# Nanobody mutations against a head-tail adaptor protein

The target is a head-tail adaptor protein from Dethiosulfovibrionaceae.

Target sequence: MRAGQYRDRVEHRRVVKIKDAMGGFKNFEQRLGFRWANVAVPKARDNILAMQGVELRTHVVTVRDRPDAPQMGDILICRALRLRVLAARPDPANACVYLDCVSDKP

Starting nanobody and first template, numbered sequentially: EVQLVESGGGLVQPGGSLTLSCAASGFTFSNYFDAWYRQAPGKKRELVAAIFPGGLTRYMDSVKGRFTISRDNAKNSVYLQMNSLRAEDTAVYYCARIRFGFGFTASWGQGTLVTVSS

Folding the sequences together gives this model.
Amino acid sequence: MRAGQYRDRVEHRRVVKIKDAMGGFKNFEQRLGFRWANVAVPKARDNILAMQGVELRTHVVTVRDRPDAPQMGDILICRALRLRVLAARPDPANACVYLDCVSDKP
Amino acid sequence: EVQLVESGGGLVQPGGSLTLSCAASGFTFSNYFDAWYRQAPGKKRELVAAIFPGGLTRYMDSVKGRFTISRDNAKNSVYLQMNSLRAEDTAVYYCARIRFGFGFTASWGQGTLVTVSS
């Protein structure tokens, strides 16, 4: 990925469990900061078939290969998109990591 | 090719509970998530709940707090615990396993009918 293609500003969050006041657990989104990324627009064929009714929107997000790269379970927020990372696929030859994401809301 | 078989549907009174089960068999790949969908007559199939790698879950708003999706990896099975059932929950419920990494591809079960009626 060329440097000029990292044009999207994404907020990186990680879900952790914390105790609530009632003694149970609630998910908390720990903010890990912002980074430049490429947030690809999904191709129509990469969604679940329309004849099945509900589409899960999917995105490939590309970030630079750094120790703090997002990992499975993390949340990425870019403009109106809220994405859940399903897998991280390193590409050492291009010094990047591809993140397979699904929208966190329908 | 994975095969999915749902069970546990039936007739239940409003306020009642059911547990749906989905047994997976056959070839399984590592990049997938499981989901329950439902389809009422004359309506589009809609996502009810999903369980992702790492154990994270998603629910449609109308079932939050009433339904719980879970997975037993040792049994290669996915469950939907449905509590406080309402008439609008009446539908055919489908289990799906969705592969990702090179596009998204769903495998579907044949469905199990849940009827919520007095």
């Amino acid at each position: 990925m060329r440097a000029g293609q990292y044009r999207d500003r994404v907020e990186h969050r990680r879900v952790v469990k914390i105790k609530d006041a009632m003694g149970g657990f609630k998910n908390f989104e720990q903010r890990l900061g912002f980074r430049w990324a490429n947030v690809a627009v999904p191709k129509a064929r990469d969604n679940i078939l329309a004849m099945q009714g509900v589409e899960l929107r999917t995105h490939v997000v590309t970030v630079r290969d750094r120790p703090d790269a997002p990992q499975m379970g993390d949340i990425l927020i870019c403009r109106a998109l809220r994405l859940r990372v399903l897998a991280a696929r390193p590409d050492p030859a291009n010094a990047c990591v591809y993140l397979d994401c699904v929208s966190d809301k329908p | 090719e994975v095969q999915l078989v749902e069970s546990g549907g039936g007739l239940v009174q409003p306020g009642g509970s059911l547990t749906l089960s989905c047994a997976a068999s056959g070839f399984t790949f590592s990049n997938y998530f499981d989901a329950w969908y439902r389809q009422a007559p004359g309506k589009k199939r809609e996502l009810v709940a999903a369980i992702f790698p790492g154990g994270l879950t998603r629910y449609m708003d109308s079932v939050k707090g009433r339904f719980t999706i879970s997975r037993d990896n040792a049994k290669n099975s996915v469950y939907l615990q449905m509590n406080s059932l309402r008439a609008e929950d009446t539908a055919v419920y489908y289990c799906a396993r969705i592969r990702f990494g090179f596009g998204f591809t769903a495998s579907w079960g044949q469905g199990t009918l849940v009827t919520v009626s007095s």

All structures and effects on binding described here come from computation rather than experiment.

## CDR2 and CDR3 contacts

Round 1. Binder Phe52 rests against target Leu86 and Val102, and binder Phe104 against target Thr58 and Leu86. Does F52E with F104Y strengthen binding?

Prediction: No, binding stays about the same, and the template is kept. In a shifted pose, Glu52 forms a salt bridge with target Arg84, and Tyr104 hydrogen-bonds to target Thr58. These polar gains may only offset lost hydrophobic contact.

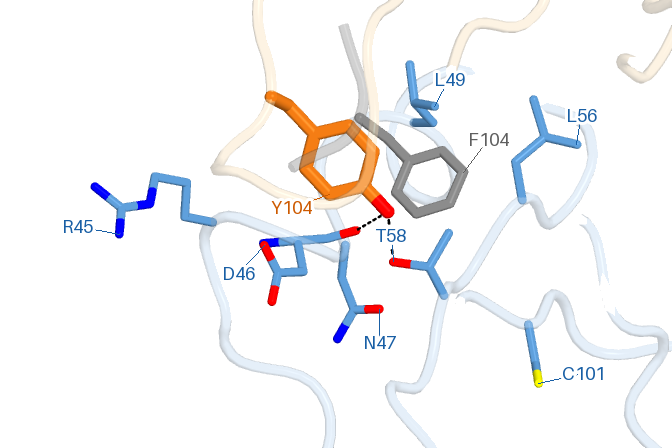
F104Y near target Asp46, Leu49 and Thr58, with the old side chain gray, the new one orange and target residues blue. Dashes in these pictures mark polar contacts in a single prediction; the text counts only contacts that most of the models share.

Round 2. Binder Arg58 hydrogen-bonds to the backbone of target Ser103. If we introduce R58M, should we expect improvement?

Prediction: No, expect no meaningful change. The pose shifts, and Met58 only grazes target Leu56, Val102 and Ser103, suggesting that the hydrogen bond is dispensable.

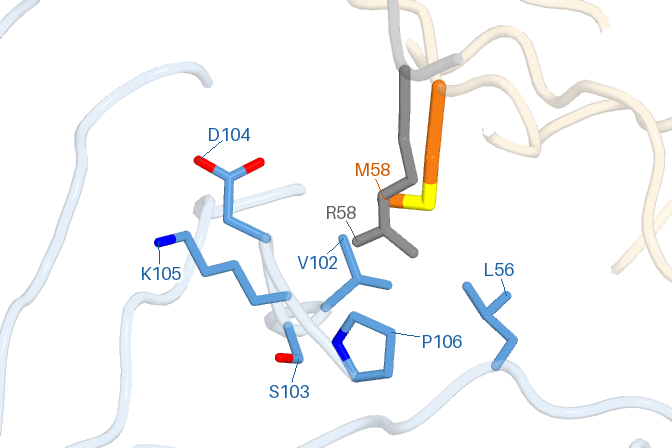
R58M beside target Leu56, Val102 and Ser103.

Round 3. R58I removes that same bond, while F104R replaces the ring against target Thr58 and Leu86. Would this variant bind any differently from the template?

Prediction: Yes, more weakly. The binder cannot be placed reliably. Since methionine is tolerated at 58, a charge at the partly hydrophobic site of 104 is the likelier cause, though neither mutation is tested alone.

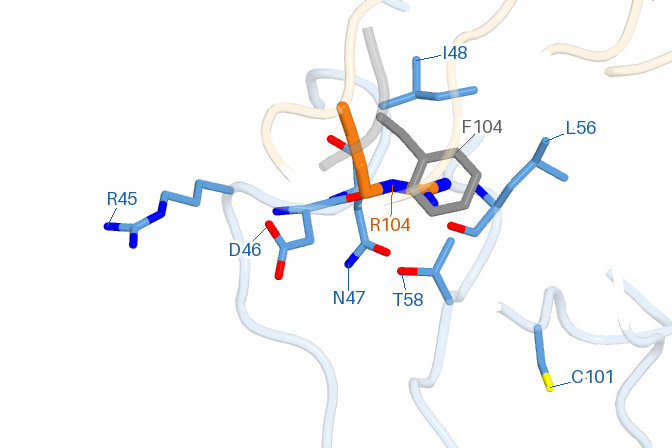
F104R overlaid on the template's pose, near target Arg45, Leu56 and Thr58.

Round 4. Binder Gly54 has no steady contact, while binder Phe100 lies against target Leu86 and Ala87. Does G54Y with F100K weaken or strengthen the association?

Prediction: It weakens it. No dependable pose emerges. Lysine may suit that nonpolar patch poorly, or the CDR2 loop may need glycine's flexibility.

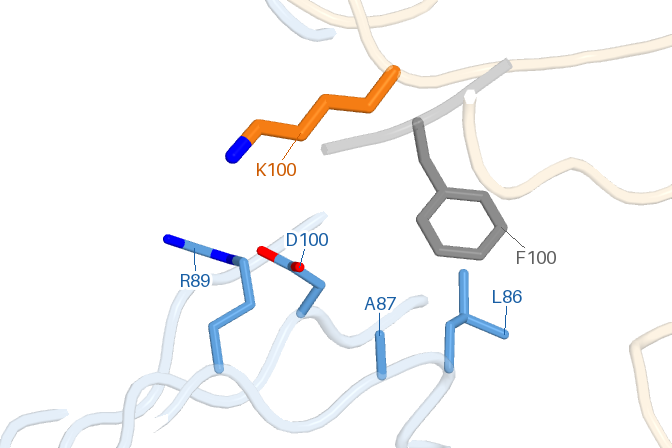
F100K overlaid on the template's pose, near target Leu86, Ala87 and Arg89.

Round 5. Binder Arg58 bonds to target Ser103, and binder Gly101 brushes target Asp100. Would a variant with R58L and G101K be preferred over the template?

Prediction: No, the template binds better. The variant's placement is uncertain, so contacts offer no explanation. CDR3 may lack room for a long side chain at 101.

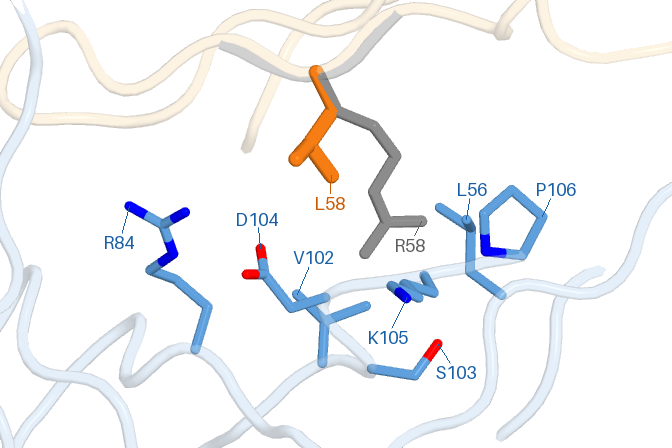
R58L overlaid on the template's pose, near target Val102 and Ser103.

## Around CDR1 and the CDR2 loop

Round 6. Binder Phe33 and Phe52 both meet target Leu86, also reaching target Leu56 and Val102 respectively. Binder Pro53 skims target Met72 and Leu86. Do F33L, F52L and P53L together favor binding or disfavor it?

Prediction: They disfavor it. No clear binding arrangement remains. Losing both rings and a rigid proline may spoil the fit, even with hydrophobic replacements.

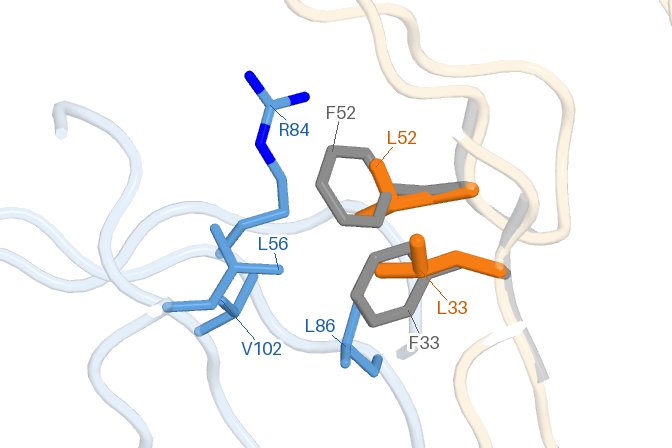
F52L and F33L overlaid on the template's pose, near target Leu56, Leu86 and Val102.

Round 7. Does P53Y alone, replacing the proline that skims target Met72 and Leu86, strengthen binding?

Prediction: No, binding gets weaker. The pose is unresolved. Proline's contact is so light that tyrosine's bulk or a change in loop shape probably matters more than lost contact.

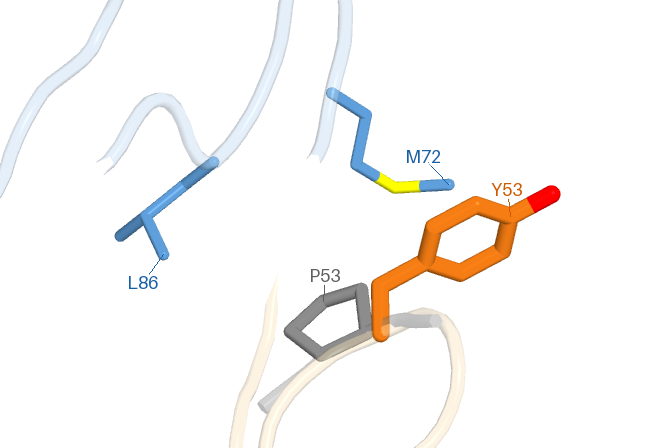
P53Y overlaid on the template's pose, beside target Met72 and Leu86.

Round 8. Binder Phe33 contacts target Leu56 and Leu86, binder Gly103 has no steady partner, and binder Phe104 contacts target Thr58 and Leu86. Should we expect improvement from F33P, G103D and F104H?

Prediction: Yes, improvement is expected, and this becomes the template. The binder repositions, with Pro33 against target Leu56 and His104 against target Leu49 and Arg57, while Asp103 has no steady partner. Binder Asn31 and Ala50 reach target Met72 and Leu56 respectively, and binder Tyr37 hydrogen-bonds to the backbone of target Val54. The new seating may explain the gain, which no single mutation can claim.

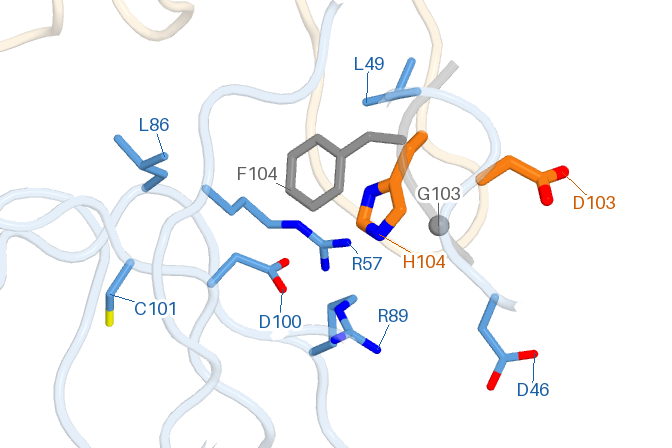
F104H and G103D near target Asp46, Leu49 and Arg57.

Round 9. Binder Gly54 now brushes target Arg84, binder Arg58 bonds to target Ser103, and binder Phe102 leans on target Arg89. Would G54R, R58G and F102H change how the nanobody binds?

Prediction: Yes, it binds far more weakly. It has no reliable pose. Repulsion between the new Arg54 and target Arg84 is plausible, though the other mutations may contribute.

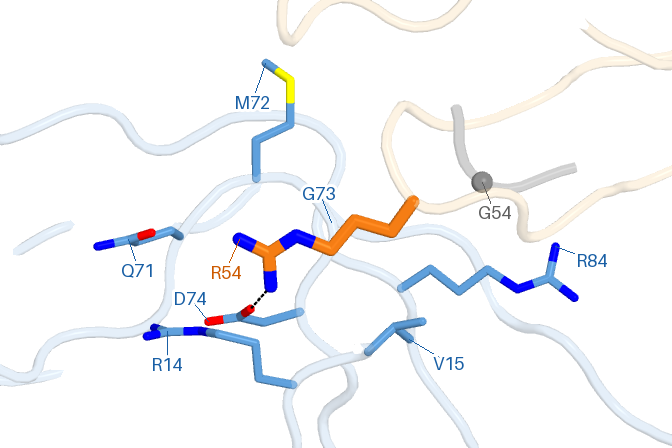
G54R near target Met72, Asp74 and Arg84.

Round 10. The backbone of binder Pro53 hydrogen-bonds to target Arg84. Does P53S weaken or strengthen the association?

Prediction: It does neither. Ser53 keeps only a faint contact with target Arg84, so neither the bond nor the proline ring seems essential in this template.

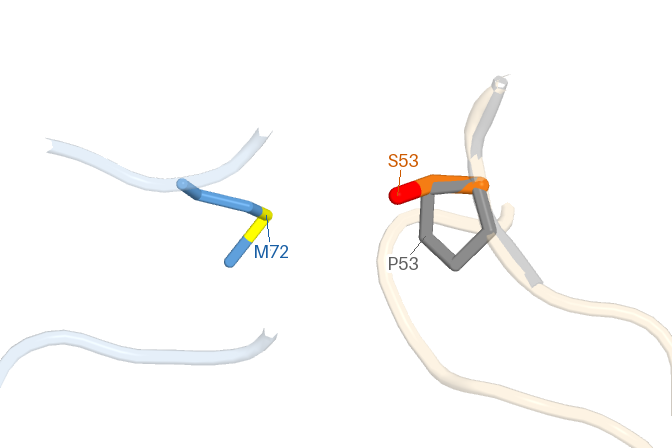
P53S beside target Met72.

## CDR3 positions 100 and 104

Round 11. Binder Pro53 bonds to target Arg84. Binder Phe100 and His104 share target Leu49 and Arg57, with Phe100 also reaching target Leu56, Leu86 and Asp100. Would a variant with P53Q, F100I and H104L be preferred over the template?

Prediction: No, neither binds better. Gln53 meets target Met72, and Leu104 keeps histidine's partners. Ile100 retains target Arg57, Leu86 and Asp100, while binder Ala50 loses target Leu56. Aliphatic side chains appear adequate at 100 and 104.

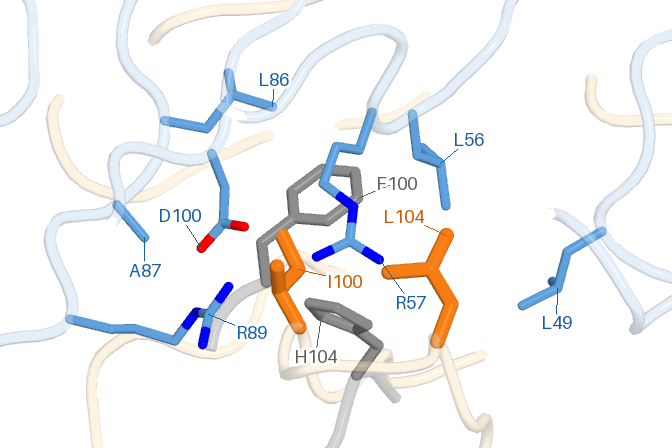
F100I and H104L near target Leu49, Arg57 and Leu86.

Round 12. Starting again from binder Phe100 and His104 against target Leu49 and Arg57, does F100Y with H104L favor binding or disfavor it?

Prediction: It favors it, and both mutations enter the template. Tyr100 hydrogen-bonds to target Glu55 and the backbone of target Leu56 and Arg57, while Leu104 touches target Leu49. The added hydroxyl plausibly helps by bonding without sacrificing the ring, but its effect is not isolated.

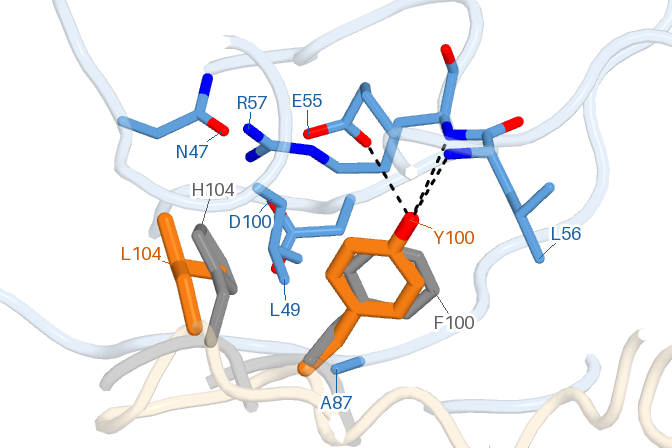
F100Y and H104L near target Leu49, Glu55, Leu56 and Arg57.

Round 13. Binder Leu56 touches target Arg84 and Val102, binder Arg58 engages target Ser103 and Lys105, and binder Tyr100 bonds to target Glu55, Leu56 and Arg57. Do L56F, R58N and Y100L strengthen binding?

Prediction: No, binding stays about the same. Phe56 keeps target Arg84, Asn58 grazes target Val54 and Glu55, and Leu100 meets target Leu86 and Asp100. A shift brings binder Leu47 onto target Val54 and binder Pro53 onto target Leu86, perhaps compensating for lost hydrogen bonds.

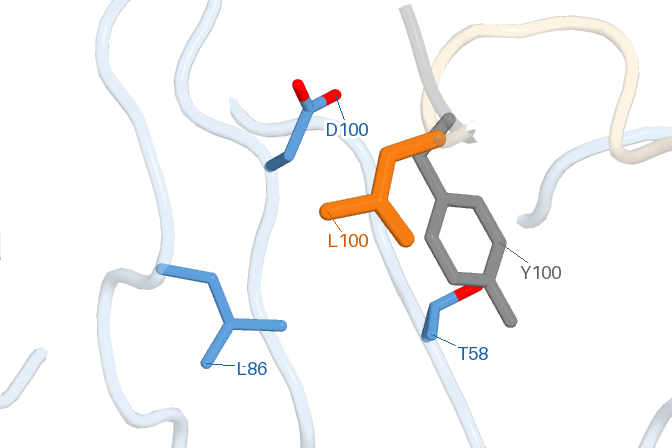
Y100L near target Thr58, Leu86 and Asp100, with the template overlaid on the new pose.

Round 14. Binder Arg58 and Tyr100 hold those same partners, and binder Leu104 touches target Leu49. If we introduce R58I, Y100F and L104R, should we expect improvement?

Prediction: No, expect a steep decline. No trustworthy pose results. Hydrogen-bonding groups disappear at 58 and 100, and a positive charge arrives near target Leu49 and Arg57. Ile58 and Arg104 also occur together in round 3, so their effects cannot be separated.

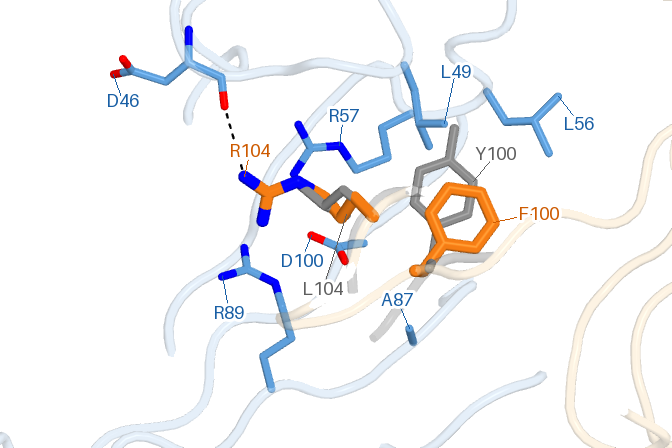
Y100F and L104R near target Leu49, Leu56 and Arg57.

## CDR1 and binder position 53

Round 15. Binder Pro33 now only skims target Leu56 and Leu86. Would P33L leave the nanobody binding any differently?

Prediction: Yes, more strongly, and it becomes the template. Leu33 nestles against target Leu56, probably benefiting from its longer hydrophobic reach. As the pose shifts, binder Asn31 leaves target Met72 for Ala87 and the Ala88 backbone, and binder Tyr37 moves its hydrogen bond from target Val54 to Leu49. Leu33 also appears in round 6, where the companion mutations or the different template may explain the decline.

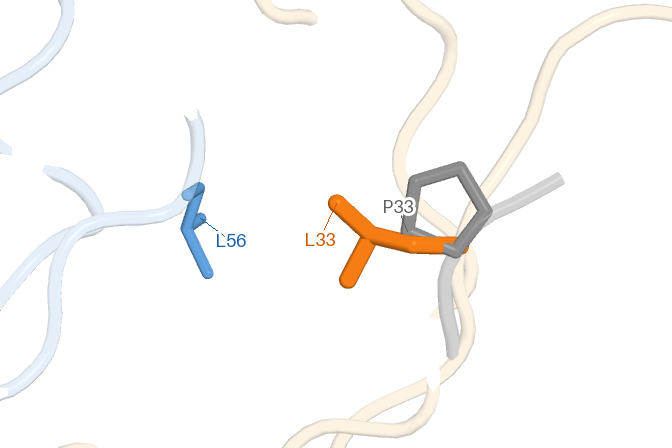
P33L beside target Leu56, with the template overlaid on the new pose.

Round 16. Binder Asn31 engages target Ala87 and Ala88, and binder Pro53 sits against target Met72 and Leu86. Does N31Y with P53Y weaken or strengthen the association?

Prediction: It weakens it greatly. Tyr31 meets target Arg89 without the former backbone bond, and Tyr53 finds no steady partner. The pose moves, separating binder Tyr37 and Glu46 from target Leu49 and Met51. The bulky rings may displace the binder enough to cost these framework contacts.

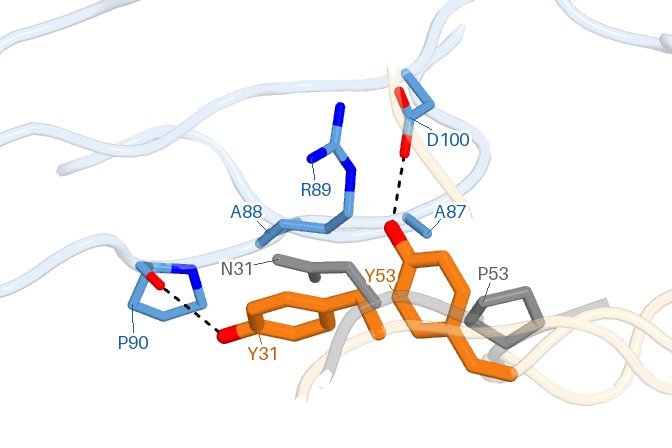
N31Y and P53Y with target Ala87, Ala88 and Arg89, the template overlaid on the new pose.

Round 17. With binder Pro53 still against target Met72 and Leu86, would P53I be preferred over the template?

Prediction: No, the template binds far better. The variant cannot be positioned with confidence. Isoleucine's branching may crowd the site or distort the loop.

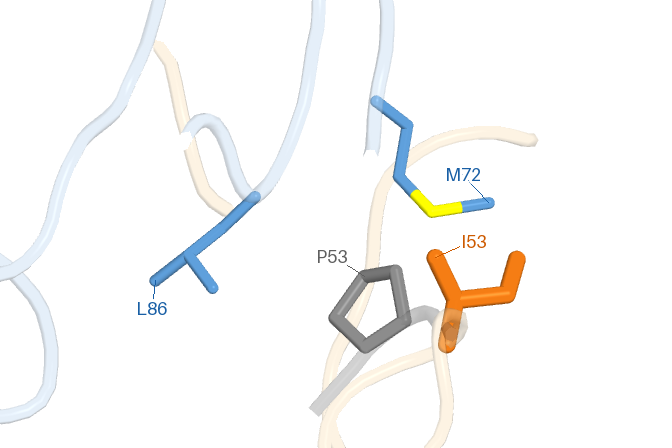
P53I overlaid on the template's pose, beside target Met72 and Leu86.

## The whole interface

The best design comes from round 15 and differs from the start by F33L, F100Y, G103D and F104L. It is predicted to bind far better than the start, with moderate confidence in the modelled interface.

Final sequence: EVQLVESGGGLVQPGGSLTLSCAASGFTFSNYLDAWYRQAPGKKRELVAAIFPGGLTRYMDSVKGRFTISRDNAKNSVYLQMNSLRAEDTAVYYCARIRYGFDLTASWGQGTLVTVSS

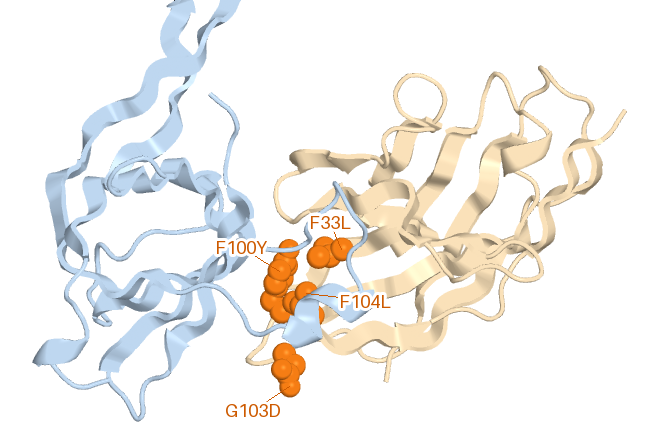
The final complex, with the target pale blue, the binder pale orange and side chains that differ from the start as orange spheres.

The predictions favor hydrophobic coverage of target Leu49, Leu56 and Leu86. Binder Leu33, Phe52 and Leu104 gather around target Leu56, while binder Tyr37, Ile98 and Trp108 cover target Leu49, so the framework matters alongside the loops. At binder position 100, tyrosine offers both a ring against target Leu86 and a bond to the target backbone, although aliphatic residues are tolerated in combination.

Polar contacts complete the modelled fit. Binder Asn31, Tyr37 and Arg58 bond to the target backbone, though Arg58 appears replaceable, and binder Asp103 forms a salt bridge with target Arg45.

At binder position 53, the predictions favor keeping proline: serine and, in combination, glutamine are tolerated in an earlier template, whereas tyrosine and isoleucine are disfavored. They also argue against positive charges at binder positions 54, 100, 101 and 104, although each appears only alongside other mutations.